# Editing a nanobody against a DUF1801 domain-containing protein

The starting design is a 124-residue nanobody (VHH) that has no reliably defined position on its target, a DUF1801 domain-containing protein from Gammaproteobacteria. All structures and outcomes here are computed predictions, not experimental measurements.

Target sequence: MNNQKPLSSKKPPVPNEDHQLIEDWIANAKPALNPVVSELDKLIVQELKNPRYAIKWGKAYYGSTQSGWCIELVAYDVSVNVVFLNGDQLDDPPELGNETRYVKIRNPEEAKSAQIAEWIKQSCQLSGWAW

Starting nanobody: QVQLQESGGGLVQAGGSLRLSCTVSGRILKKALLGWFRQAAGKGREFVAAMIWGDGTTYHTDSVKGRFTISKDSAKNTMYLQMNSLKPEDTAVYYCAHFFPPRFGGLSESNFNWGQGTQVTVSS

Backbone model:
């Protein structure tokens, strides 16, 4: 049985196997942030067994067929927000947000932090927004 | 996700005791709940007891309060259910489960990670 979302007015993004969606997305949205997205992408993809991708509402979604969507990336002028859809379930979660938690990453060095890698690892193992 | 394996079930006389174990493979996050549910023949599955893994806060349904104690051994990644003063109405398949507090509406048992179950039979 699928996890029923309280946000019933939205449907989850339709999953796609084509990683090129992520590359096209950042190049069209905020190409100056490509180095940040590249580092985050590497961390996320290595934690997903059968990764799926989507672009919806201007955001990049990462997930797996097993768990649904777990992470979204949102590009702003000078930062990428890494949004953990089940973020309140993480150990020592990011402080920003409520049930969905996020952290702002401004450069590739911040993306390489051990804390970011740990949050990504945990989030990719949780049940997310099922499609 | 975590995998759960129950043990310790069996046949026991009324008034007796059993201890069930639930060994968990995989990382258990601090805010996760581990719990015991039971299902008697021909009935629905009902909540028995649960704990918040990180801080050890426990919950028991009224019918077992004072008789059943939930506990853990963090080093062994194992949760226990000590069942004392057993009654024939405690006869059921006991399941351990791993779940989180609800966040997107009501809690649905279909979203829990379940063990395989262990039979407890209390004879009169």

Residues are numbered sequentially along each chain, not by an antibody scheme. Each round edits the baseline, meaning the best nanobody so far.

## Side chains of CDR1 and CDR3

Round 1 makes L29V/R103F, in CDR1 and CDR3 respectively, where neither original residue has assignable contacts. Compared with the baseline, the pair produces looser predicted binding and is dropped. The binder's placement remains uncertain, so contacts cannot explain the loss, and neither edit can be singled out.

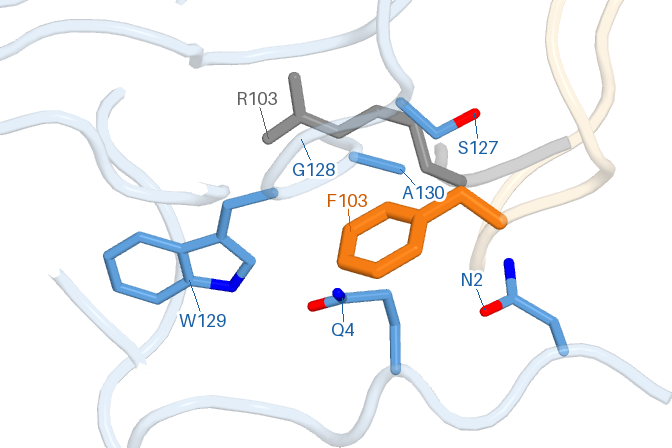
Binder edit R103F, with the old side chain in gray, the new one in orange and target residues, including N2, Q4 and W129, in blue. These views use one predicted model apiece and draw its polar contacts as dashes; some don't hold up in repeat predictions, and the text doesn't count them.

Round 2 makes F104G, removing a CDR3 ring that also has no defined partners. With this edit, the nanobody is expected to bind better, and it becomes the baseline. It now adopts a defined pose, in which G104 only grazes target K5. Glycine adds little contact, so the gain probably comes from removing an obstructive ring or letting the loop bend differently.

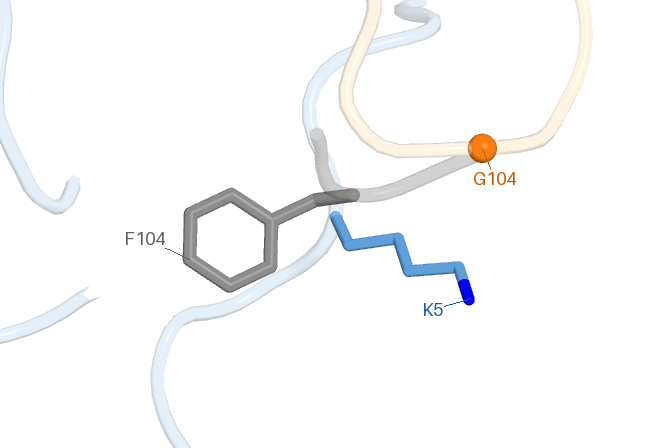
Binder edit F104G near target K5.

Round 3 makes F100Q in CDR3, replacing a ring that rests against target Q89 and L126. The edit severely compromises predicted affinity and is discarded. The pose becomes uncertain again, suggesting that a flexible, polar glutamine cannot replace the flat, nonpolar face presented to L126.

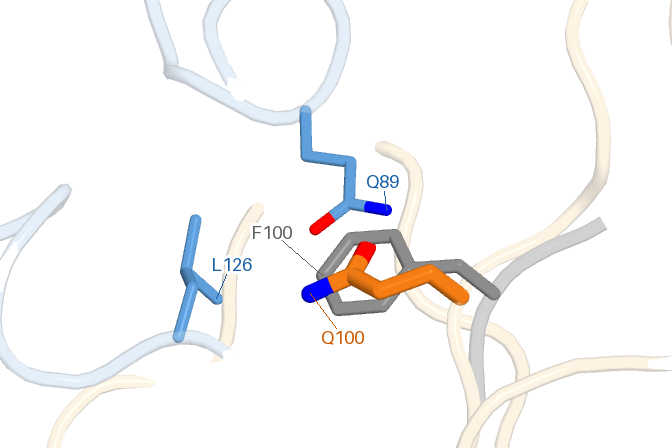
Binder edit F100Q beside target Q89 and L126.

Round 4 tests R27V/F100R. In the baseline, R27 of CDR1 forms salt bridges with target D91 and E118, while F100 lies on target Q89 and L126. Modelled binding worsens sharply, and the pair is rejected. No dependable pose remains. Losing the salt bridges and placing a charge beside a leucine could both contribute, but this round does not separate them.

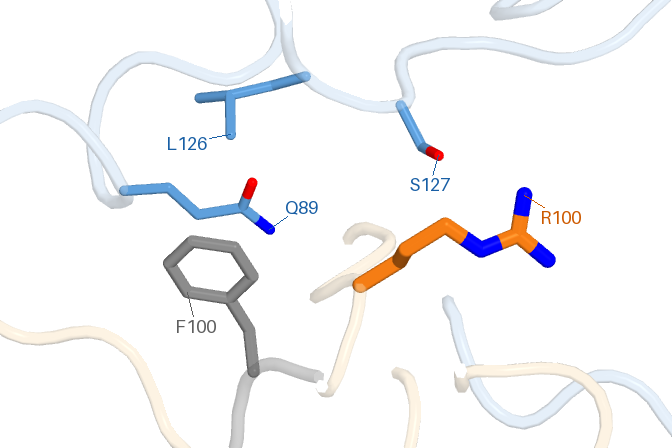
Binder edit F100R with target Q89, L126 and S127.

Round 5 makes K30F/R103Y. Binder K30 lies against target D91, shares a backbone hydrogen bond with it and forms a salt bridge with D92, while binder R103 pairs with target D88. The edits produce much looser predicted binding than the baseline and are not kept. The binder loses its defined placement, plausibly because neutral rings cannot complement these aspartates, although either edit could dominate.

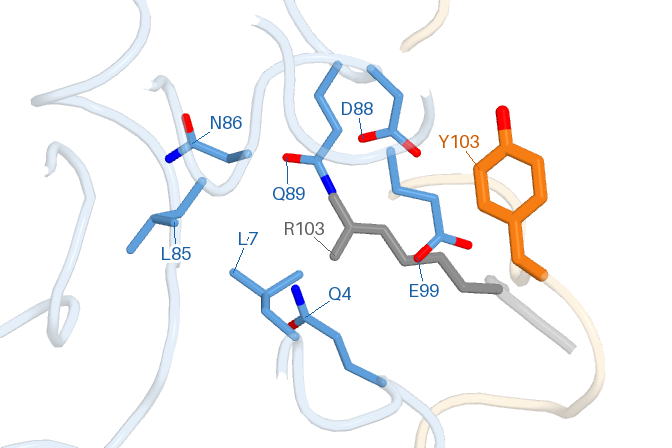
Binder edit R103Y among target residues including L85, D88 and E99.

## Binder positions 27, 103 and 100

Round 6 makes R27N, removing the charge that pairs with target D91 and E118. The nanobody is expected to bind about equally well, and the baseline keeps R27. N27 merely brushes target K121, and a hydrogen bond from binder Q1 to target S67 also disappears. The salt bridges seem to add little, perhaps because water competes for the charges. This hints that F100R drives the loss in round 4, though valine at position 27 is not tested alone.

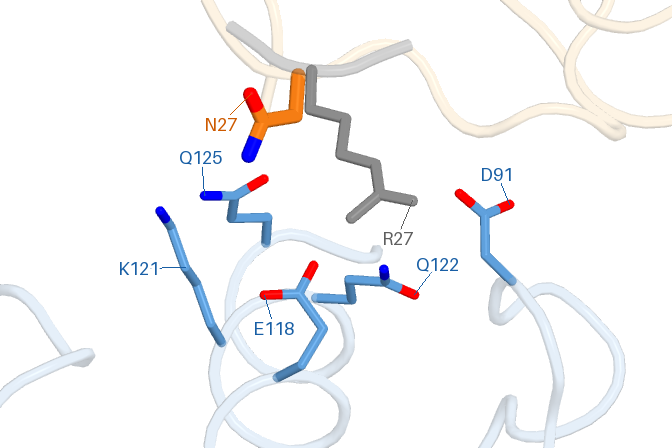
Binder edit R27N near target D91, E118 and K121.

Round 7 makes R103A, truncating the side chain that forms a salt bridge with target D88. The edit greatly compromises computed affinity, so arginine stays. The variant has no reliable pose. Because this is a single edit, it suggests that the reach and charge of R103 anchor the binder, which also fits rounds 1 and 5.

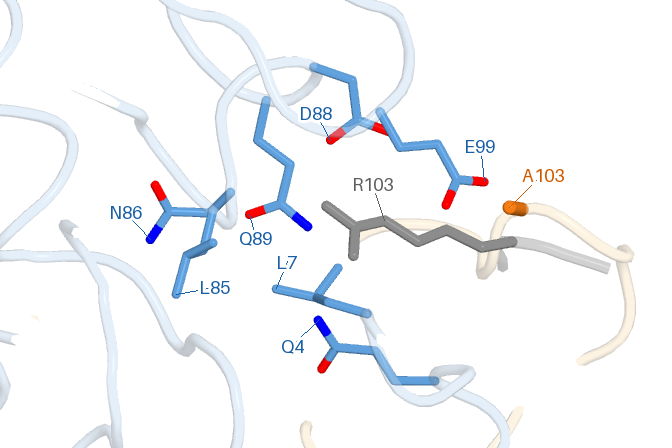
Binder edit R103A with target L85, N86, D88 and E99.

Round 8 concerns F100Y, which adds a hydroxyl to the ring contacting target Q89 and L126. Predicted binding worsens, and phenylalanine is retained. Y100 touches the same two residues. The bond between binder Q1 and target S67 is lost, but round 6 tolerates that, so the contacts do not explain the result. The hydroxyl may be costly to shield from water, consistent with the larger penalty for polar glutamine.

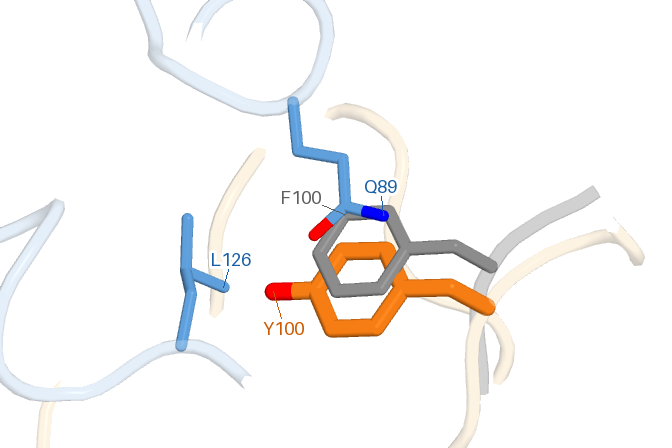
Binder edit F100Y against target Q89 and L126.

## Binder position 29 and the CDR3 segment from 103 to 109

Round 9 makes L29F/S108P. Binder L29 sits against target D91, Q122 and L126, whereas S108 only skims target M1 and N2. The pair produces tighter predicted binding and becomes the baseline.

The pose shifts. F29 keeps the partners of leucine and adds target Q125, binder R27 gains packing against target Q122, and binder Q1 loses its bond to target S67. P108 has no persistent contact. The larger ring may cover the target's helical surface more fully, while proline may stiffen CDR3, but neither edit can be credited alone.

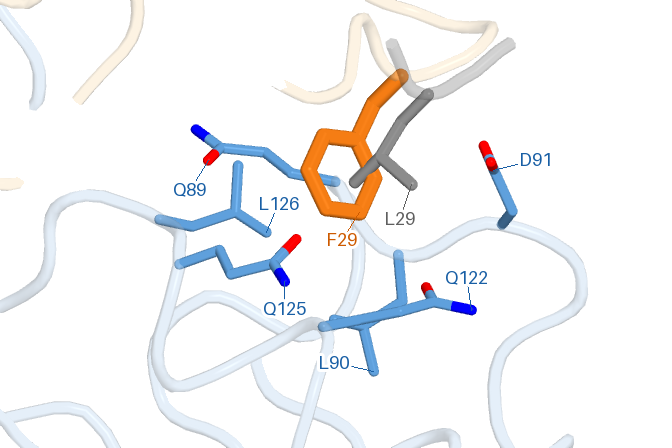
Binder edit L29F with target D91, Q122, Q125 and L126.

Round 10 makes L107G, at a CDR3 residue with no consistent target contact. With this change, the nanobody is expected to bind far worse, and leucine is kept. The pose is no longer well defined, which direct contacts do not account for. L107 may support the loop from within the nanobody, and a fourth consecutive glycine may leave it too mobile.

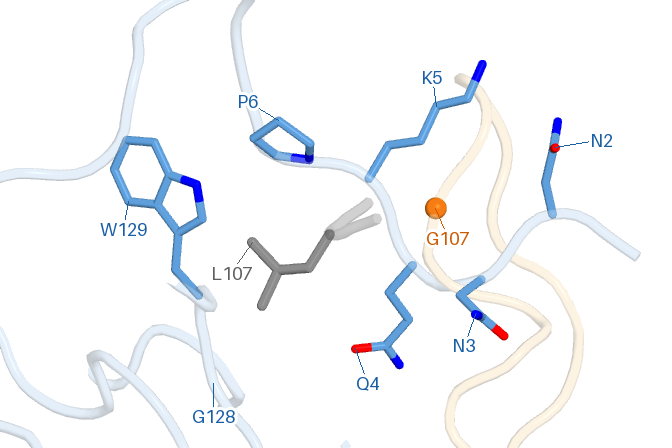
Binder edit L107G, shown with target N2 to P6, G128 and W129.

Round 11 makes E109W, replacing a glutamate in marginal contact with target Q4 and G128. The edit leaves predicted affinity about the same and is not adopted. W109 makes only glancing contact with Q4. The position appears peripheral enough that neither the lost charge nor the added bulk matters much.

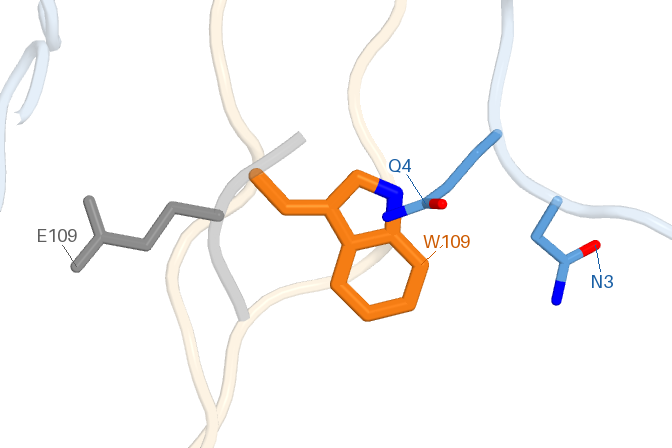
Binder edit E109W near target N3 and Q4.

Round 12 tests R103Q/G104L. In the current baseline, R103 lies against target Q4 and E99, hydrogen-bonds to the backbones of L85 and E99, and pairs with D88. Binder G104 lightly touches E99. Modelled binding worsens greatly, and both edits are dropped. No clear pose survives. Glutamine lacks the charge and length of arginine, and leucine restores bulk at position 104, so rounds 7 and 2 make either a plausible cause.

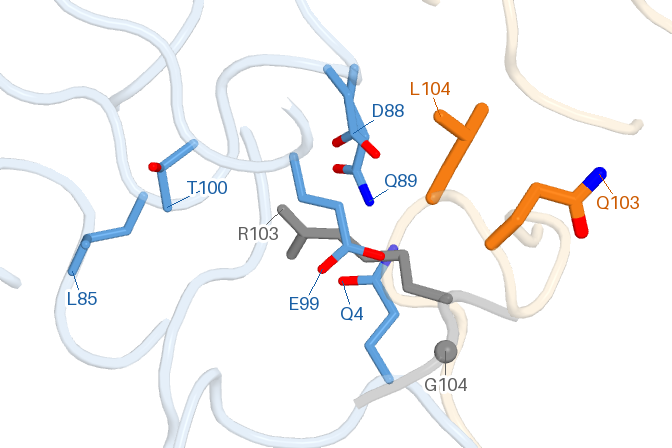
Binder edits R103Q/G104L with target Q4, L85, D88 and E99.

Round 13 makes G105S, at a glycine that just reaches target K5 and P6. Compared with the baseline, it produces tighter predicted binding and is carried forward. S105 itself only brushes target L7 and E99, but binder R103 gains a salt bridge with E99. The benefit may therefore be indirect, with serine restricting the loop so that the arginine meets a second carboxylate.

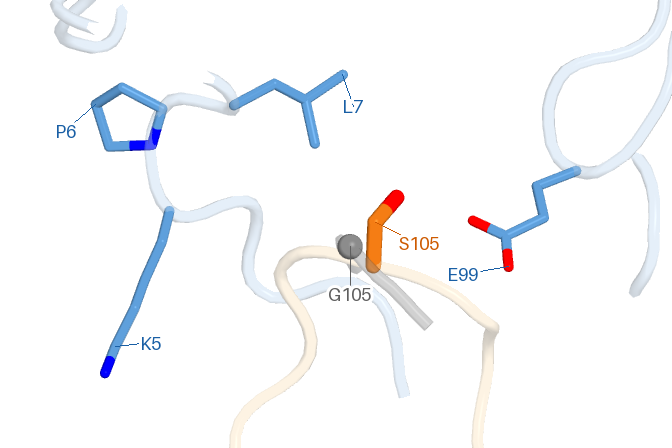
Binder edit G105S near target K5, P6, L7 and E99.

Round 14 makes G106S at the next glycine, which grazes target K5. With serine here, the nanobody is expected to bind worse, so G106 stays. S106 has no lasting target contact, and binder R103 loses both its hydrogen bond to the target L85 backbone and its salt bridge with E99. Positioning the arginine may require a backbone conformation at 106 that glycine adopts more easily.

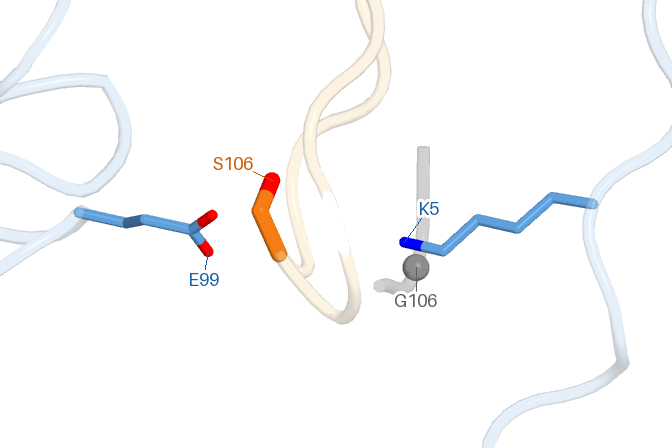
Binder edit G106S, shown with target K5 and E99.

## The surface around target D88 and Q89

Round 15 makes K31N/F100M. Binder K31 hydrogen-bonds to the backbone of target D88 but sits near the like charge of target R101, while binder F100 contacts target Q89 and L126. The pair strongly compromises predicted affinity and is rejected. The variant cannot be placed reliably. Any relief of repulsion seems outweighed by losing the lysine's hydrogen bond, the ring or both.

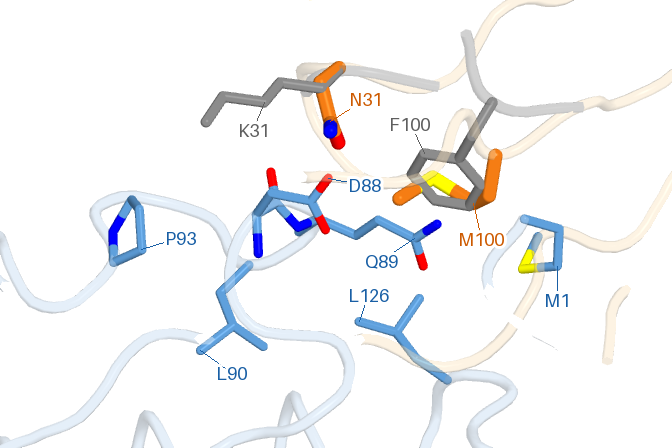
Binder edits K31N/F100M among target residues including D88, Q89 and L126.

## The interface as a whole

The best design comes from round 13 and carries L29F/F104G/G105S/S108P. It is predicted to bind far better than the starting nanobody, with moderate confidence in the modelled interface.

Final nanobody: QVQLQESGGGLVQAGGSLRLSCTVSGRIFKKALLGWFRQAAGKGREFVAAMIWGDGTTYHTDSVKGRFTISKDSAKNTMYLQMNSLKPEDTAVYYCAHFFPPRGSGLPESNFNWGQGTQVTVSS

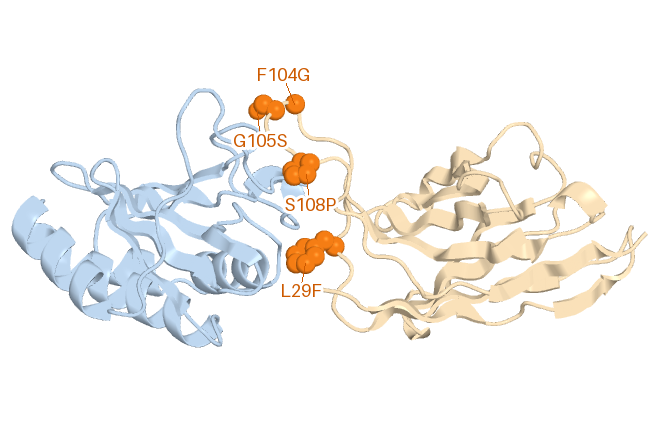
The final complex, with the target in pale blue, the binder in pale orange and side chains that differ from the start as orange spheres.

The predictions favor a binder that meets the target's acidic loop residues with positive charge and its L126 patch with nonpolar rings. The clearest requirements are in CDR3: arginine at 103, which pairs with target D88 and E99 and bonds to the L85 and E99 backbones, and phenylalanine at 100, on target Q89 and L126. In CDR1, F29 covers target Q122, Q125 and L126, K30 engages target D91 and D92, and K31 bonds to the target D88 backbone, although the evidence for these three comes only from paired edits.

The predictions also favor residues that appear to shape CDR3: glycine at 104, which now makes a backbone hydrogen bond to target E99, serine at 105, glycine at 106 and leucine at 107. Proline at 108 is compatible, and positions 27 and 109 each tolerate the single edit tried. The changes to avoid are replacing R103, adding polarity at 100, restoring bulk at 104, adding a side chain at 106 and removing the one at 107.